# Antibody contacts on a MerR family regulator

An arginine projects from a helix of the target, a MerR family DNA-binding transcriptional regulator from Pseudonocardiaceae, and hydrogen-bonds to the backbone of an antibody loop. The site also takes in the end of the target's first helix, the short loop after it and the start of the next helix.

Target sequence: MKIGELARTTGVSPRLLRYYEEQGLLVSHRVGTGHRRYAADAPTVVGHIRTLLAAGLPTSVIRGVLPCVTGAGPRLHECVVGVLRDQLRGVDERIGALRQTRAALADLLATAEQHHDTDQDVDQDTPDQRQTAPVVRSVA

Starting antibody Fv: VH: EVQLVESGGGLVQPGGSLRLSCAASGFTLSDYWMHWVRQAPGKGLEWVGAIYSEDGDTNYADSVKGRFTISADTSKNTAYLQMNSLRAEDTAVYYCARFDEDTVFLPFDYWGQGTLVTVSS VL: DIQMTQSPSSLSASVGDRVTITCRASQVIHIFLAWYQQKPGKAPKLLIYAAAILQSGVPSRFSGSGSGTDFTLTISSLQPEDFATYYCQQTLYLPFTFGQGTKVEIK

Backbone model:
Amino acid sequence: MKIGELARTTGVSPRLLRYYEEQGLLVSHRVGTGHRRYAADAPTVVGHIRTLLAAGLPTSVIRGVLPCVTGAGPRLHECVVGVLRDQLRGVDERIGALRQTRAALADLLATAEQHHDTDQDVDQDTPDQRQTAPVVRSVA
Amino acid sequence: EVQLVESGGGLVQPGGSLRLSCAASGFTLSDYWMHWVRQAPGKGLEWVGAIYSEDGDTNYADSVKGRFTISADTSKNTAYLQMNSLRAEDTAVYYCARFDEDTVFLPFDYWGQGTLVTVSS
Amino acid sequence: DIQMTQSPSSLSASVGDRVTITCRASQVIHIFLAWYQQKPGKAPKLLIYAAAILQSGVPSRFSGSGSGTDFTLTISSLQPEDFATYYCQQTLYLPFTFGQGTKVEIK
Repeated sequence: MKIGELARTTGVSPRLLRYYEEQGLLVSHRVGTGHRRYAADAPTVVGHIRTLLAAGLPTSVIRGVLPCVTGAGPRLHECVVGVLRDQLRGVDERIGALRQTRAALADLLATAEQHHDTDQDVDQDTPDQRQTAPVVRSVA
Repeated sequence: EVQLVESGGGLVQPGGSLRLSCAASGFTLSDYWMHWVRQAPGKGLEWVGAIYSEDGDTNYADSVKGRFTISADTSKNTAYLQMNSLRAEDTAVYYCARFDEDTVFLPFDYWGQGTLVTVSS
Repeated sequence: DIQMTQSPSSLSASVGDRVTITCRASQVIHIFLAWYQQKPGKAPKLLIYAAAILQSGVPSRFSGSGSGTDFTLTISSLQPEDFATYYCQQTLYLPFTFGQGTKVEIK
């Protein structure tokens, strides 16, 4: 299919599709002097590229895992197990850090509630800061 | 600041034609997919179609194919929805919308305020 | 085309209630789902994209979850300004279809 058809299918701009190709994530070939041509499964590949980018993976990692995710290469376990294991380890470390943050906030809340219940003379000057604390996001 | 302003809505008879405009400011329209979404009175949102004006690429909902045409004038930074052979079921508020192209998520983060099209005899 | 089905079509709730709205896609859309809020006479407002990421300026009482075909919007403690109609939308393939909407009304 031509780049225009791929753009019309995915809603992704031709500019961003060309960027994916520059990064080695999307493959095309030219017919004559004219247009890039993409395989029939290109919309599915674009969906996988977008999903992996949304997960925060660098393009070098995505390039290595795409053949396994698309079913074009060997079985996933045999294809990129080491790379995916390293990425999962990094994700697990970030989850651990967020759990520690959550636990610290829970302890502060419990302390504040207990302090409030037992001490009516305490000056309630809670620092009113514009908090830039890590945003806790639901990650799918 | 990004703004989208629709205009050109009004009362039209069945079988008639109307052209809506979506004037964009704060960004270059030709760098983005520009979308049209409509909402019939008391009904939900319905995607109508879109244009990527740099390449002239368009896509249309089946309900409007052959009757509606989306175009753009990059010198005026404006997209257009030409509606022909209008029917009573085309009565709706028409919005234009855009997503931030720099993301992979493509949500409509900018909407116009809408323009009402009423198709009635 | 990817069909999006919301449930329920409407609900009644009181201020302070926890509200949950579901959205199902007719095929796998991974995380490419957005949630919008619309008040009468106004354009839709983006709340959540990528199934779970809050748009800037959206209160933290809103949250999204899910992937694949099943998605949820949750309002942890309903406020008076949250009485509105909510729409999901898939953003994987054109046409970027919407769910039919869920109207949240005052009980």

All structures and outcomes here come from computational prediction rather than measurement, so real binding may differ. HC and LC mark the antibody's heavy and light chain residues, numbered sequentially along each chain, while target residues have no prefix.

## The light chain face and neighbouring CDR-H3

Trial 1 makes the swap LC I31F in CDR-L1, where the isoleucine only grazes A54. The variant is predicted to bind far worse than the start. The model cannot place it with confidence, so contacts offer no explanation, though the ring may be too bulky here.

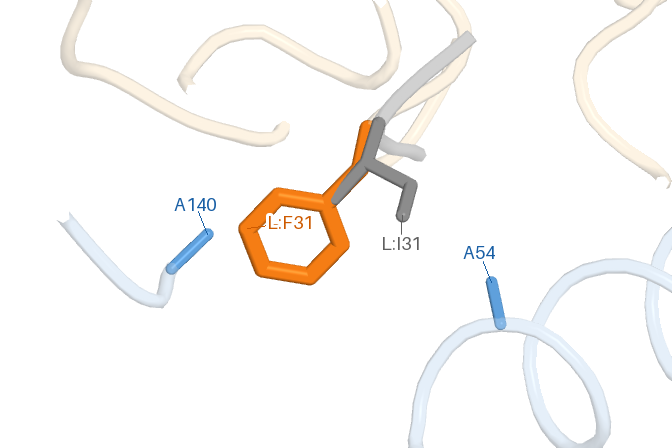
LC I31F near A54 and A140, with the old side chain in gray, the new one in orange and target residues in blue. These views use one predicted model apiece and draw its polar contacts as dashes; the text counts only contacts that most of the models share.

Trial 2 combines LC F32E and LC Y93F. LC F32 lies against R50 and T51, while LC Y93 rests on T9, T10 and P43 and hydrogen-bonds to the P43 backbone. The result is a much poorer predicted binder than the start. No reliable pose emerges. Replacing a packed ring with a charge could be costly, but this trial cannot separate the swaps.

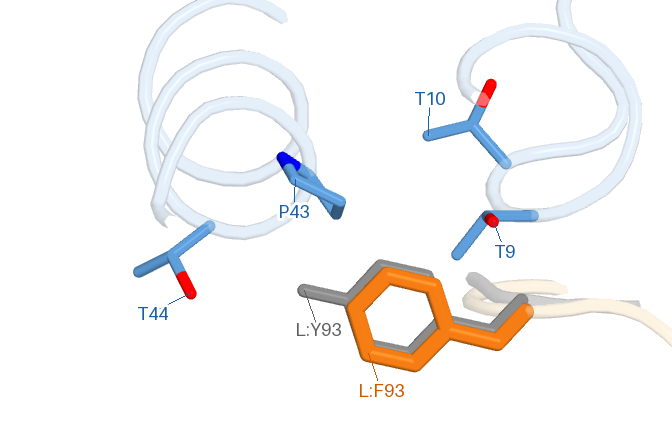
LC Y93F with T9, T10, P43 and T44.

Trial 3 tests LC L94Y in CDR-L3. The leucine touches R8 and G11, and its backbone hydrogen-bonds to that of T9. By the model, binding is far less likely, and the start remains the best design so far. The variant's placement is uncertain, perhaps because tyrosine crowds a spot where the backbones must meet.

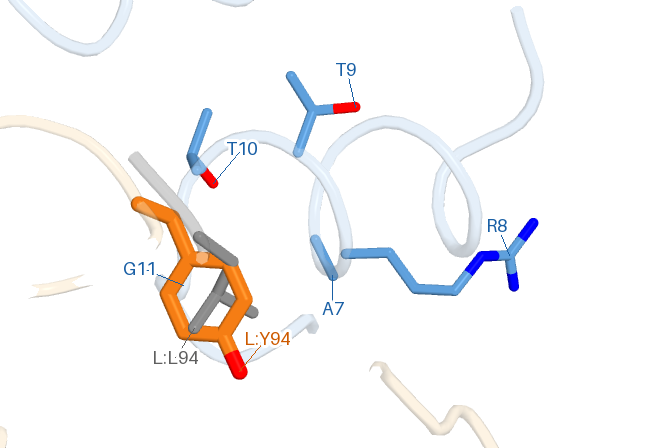
LC L94Y beside the target stretch from A7 to G11.

Trial 4 pairs HC L106T, at a CDR-H3 leucine that leans on R50, with LC Y93F, at the tyrosine contacting T9, T10 and P43. This design is predicted to bind better than the start, and both swaps carry forward. HC T106 has no lasting target contact, and LC F93 stays on T10 and P43 without the hydrogen bond. HC W33 gains V12, and HC E101 gains L16 and a hydrogen bond to the S13 backbone. Meanwhile, HC D102 loses its salt bridge to R15 and HC V104 leaves R50. CDR-H3 may be settling more favorably, although neither swap can be credited alone.

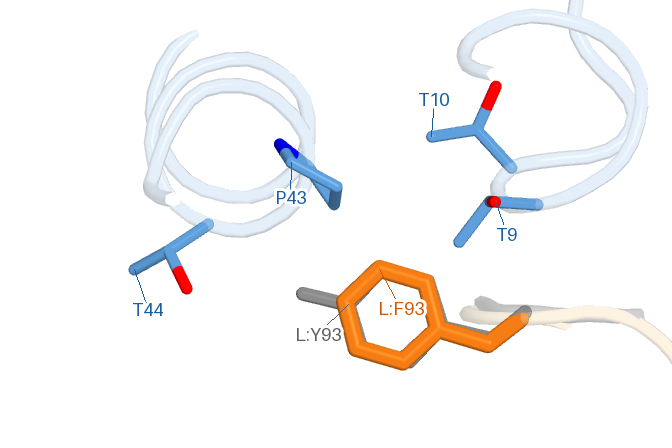
LC Y93F among T9, T10, P43 and T44.

## The light chain around R50 and T51

Trial 5 introduces LC F32W, enlarging the ring that lies on R50 and T51. It yields a better predicted binder, which becomes the best design so far. Tryptophan keeps those contacts, reaches A54 and hydrogen-bonds to T51. LC H30 also meets T51, and HC E101 meets V12. The indole probably suits this helix because it covers more surface and offers an NH donor that phenylalanine lacks.

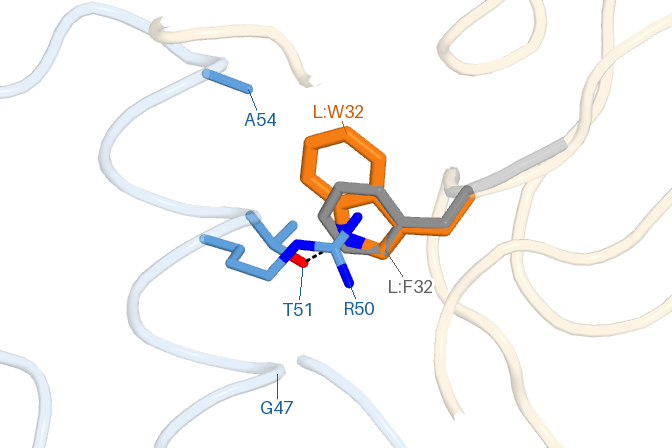
LC F32W against G47, R50, T51 and A54.

Trial 6 applies LC W32F and LC L94A, changing the tryptophan on R50, T51 and A54 and the leucine on R8 and G11. Predicted binding is far worse than for the best design so far. The pose moves, and LC F32 lacks the A54 contact and T51 hydrogen bond. LC A94 keeps the backbone bond but now rests against T9. The reversal presumably gives up the gain of trial 5, and the smaller alanine may add to the loss.

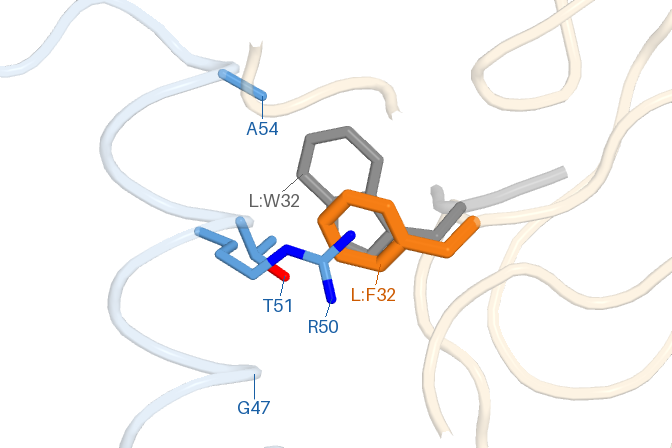
LC W32F with G47, R50, T51 and A54.

Trial 7 makes LC T91N, at a threonine whose backbone hydrogen-bonds to R50. The model finds it about as likely to bind as the best design so far, and the swap is not kept. Asparagine retains that bond and adds a side-chain bond to R50, but LC L92 loses its backbone bond to the arginine. The gain and loss plausibly cancel.

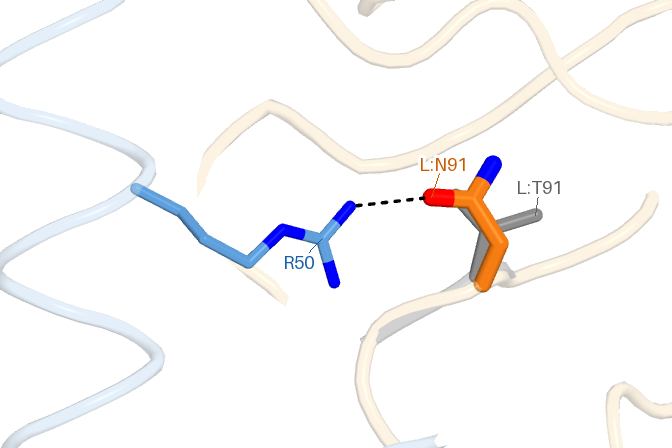
LC T91N next to R50.

## The heavy chain on the G11 to S13 loop

Trial 8 joins HC W33L with HC E101M. The tryptophan covers A7, R8, G11 and V12 and hydrogen-bonds to the G11 backbone. The glutamate touches V12, S13 and L16 and hydrogen-bonds to the side chain and backbone of S13. The pair gives a poorer predicted binder and is dropped. In a shifted pose, HC L33 only brushes R8 and G11, while HC M101 spreads over A7 and the loop, bonding backbone to backbone with S13. Its packing apparently does not make up for the lost ring and hydrogen bonds, though each swap's share is unknown.

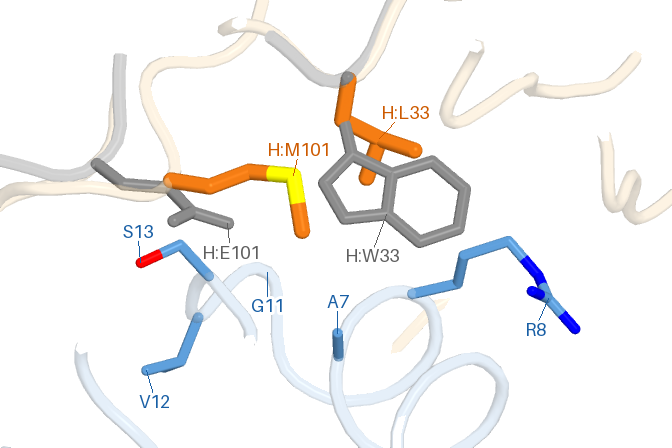
HC E101M and HC W33L with A7, R8, G11, V12 and S13.

## CDR-L3 and CDR-H2, between R50 and R8

Trial 9 puts LC T91P at the threonine that holds R50 through its backbone. The variant is much less likely to bind than the best design so far, by the model. It has no dependable pose. Since asparagine is tolerated here, the likely problem is proline's restriction of the backbone.

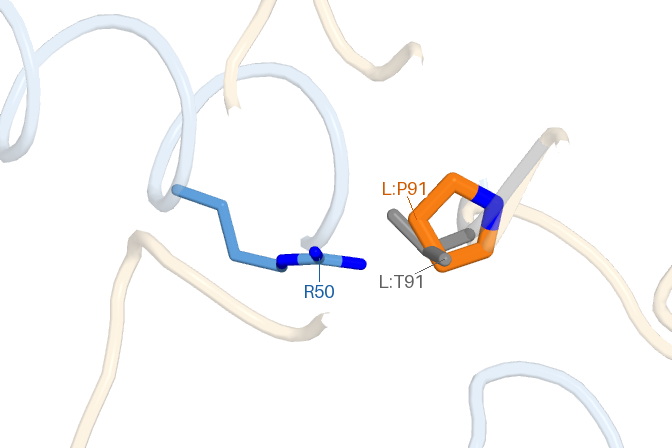
LC T91P beside R50.

Trial 10 moves one position along to LC L92V, where the leucine's backbone also hydrogen-bonds to R50. This design is predicted to bind far worse and is set aside. Valine merely skims T10, G47 and R50, and the bond is gone. Branching close to the backbone may distort the loop, and unlike in trial 7, no new bond to R50 compensates.

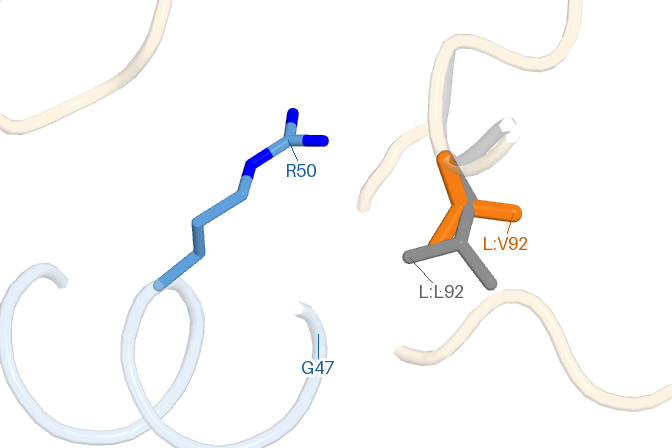
LC L92V with G47 and R50.

Trial 11 combines HC D57W and LC L92T. The CDR-H2 aspartate lies against R8 in a salt bridge, and the leucine's backbone bonds to R50. A much poorer predicted binder results, so neither swap stays. The model gives no trustworthy pose. Threonine branches like valine and could disturb the loop similarly, but the bulky tryptophan could also be responsible.

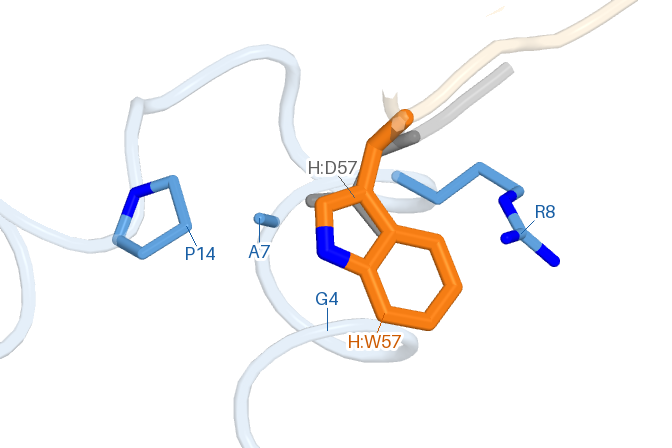
HC D57W near G4, A7, R8 and P14.

Trial 12 tests LC F96Q, at a ring in only faint contact with T10 and G11. Predicted binding is essentially unchanged, and the best design so far keeps phenylalanine. Glutamine makes no persistent target contact, which suggests that this position contributes little.

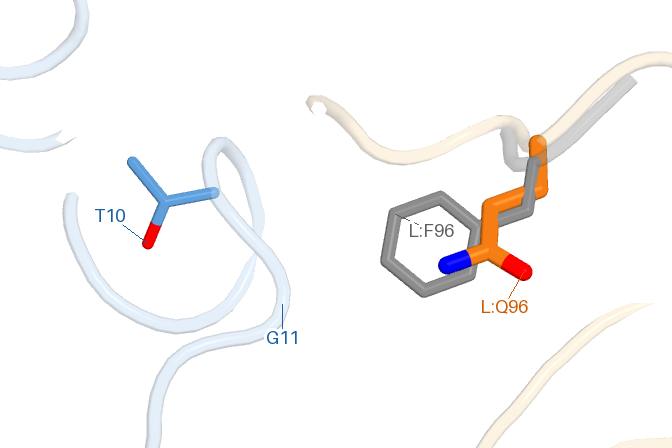
LC F96Q with T10 and G11.

Trial 13 makes LC L94R, replacing the leucine that touches R8 and G11 and pairs with the T9 backbone. By the model, the variant is less likely to bind, so leucine stays. Arginine preserves the backbone bond and the G11 contact but leaves R8. Among other rearrangements, HC W33 loses A7 and V12, and HC Y52 loses P14. A long, positive side chain near R8 may unsettle the neighbouring heavy chain packing.

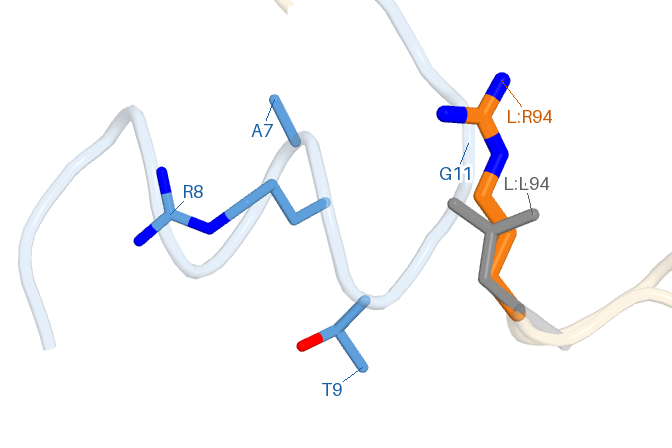
LC L94R alongside A7, R8, T9 and G11.

Trial 14 introduces HC D57I at the aspartate salt-bridged to R8. The variant is predicted to bind better and becomes the best design so far. Isoleucine nestles against A7, R8 and P14, while HC W33 gains S13 and HC N59 adds packing against R8. Alanine, proline and the arginine's hydrocarbon stem form a nonpolar patch, and covering it is probably worth more than the salt bridge.

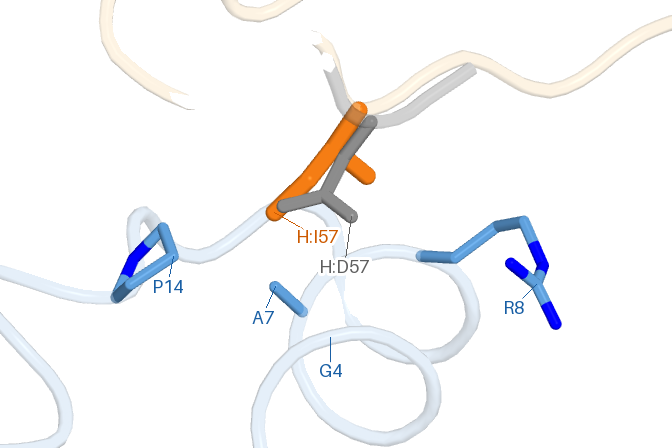
HC D57I near G4, A7, R8 and P14.

Trial 15 repeats LC T91N on this new background, where the threonine's backbone still bonds to R50. The variant is predicted to bind about equally well, and threonine is retained. Again asparagine adds a side-chain bond to R50 as LC L92 loses its backbone bond, seemingly an even exchange.

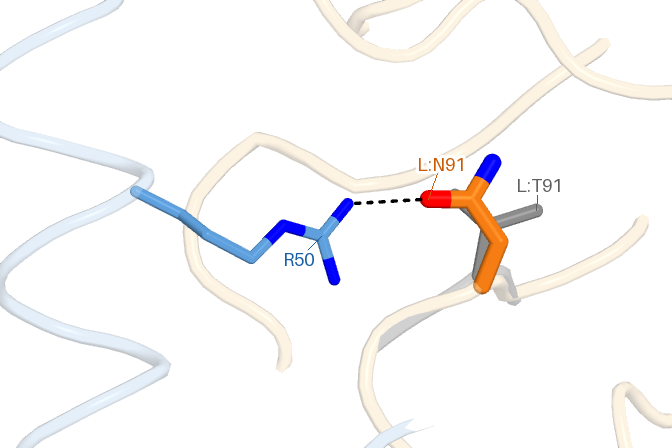
LC T91N with R50.

## The whole interface

The overall best design comes from trial 14 and carries HC D57I, HC L106T, LC F32W and LC Y93F. It is predicted to bind far better than the start, with a confidently modelled interface.

Final sequence: VH: EVQLVESGGGLVQPGGSLRLSCAASGFTLSDYWMHWVRQAPGKGLEWVGAIYSEDGITNYADSVKGRFTISADTSKNTAYLQMNSLRAEDTAVYYCARFDEDTVFTPFDYWGQGTLVTVSS VL: DIQMTQSPSSLSASVGDRVTITCRASQVIHIWLAWYQQKPGKAPKLLIYAAAILQSGVPSRFSGSGSGTDFTLTISSLQPEDFATYYCQQTLFLPFTFGQGTKVEIK

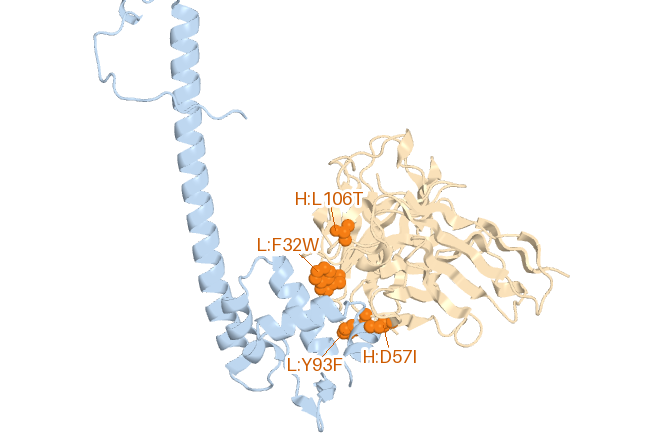
The final complex, with the target in pale blue, the binder in pale orange and side chains that differ from the start as orange spheres.

On the R50 helix, the predictions favor a broad aromatic with a hydrogen bond donor, LC W32, across R50, T51 and A54, while the backbones of LC T91 and LC L92 hold the arginine. Near the first helix, they favor medium-sized nonpolar side chains: HC I57 on A7, R8 and P14, and LC L94 on G11, with its backbone paired to T9. On the target's loop, they prefer the large ring of HC W33 and the hydrogen-bonding glutamate HC E101, tested only as a pair. Likewise, the aromatic LC F93 on T10 and P43 and the small HC T106 are supported only together.

The predictions argue against proline at LC 91, valine and possibly other beta-branched residues at LC 92, tyrosine or arginine at LC 94, and phenylalanine at LC 31. Glutamate at LC 32, alanine at LC 94 and tryptophan at HC 57 are suspect, but each appears only alongside another swap.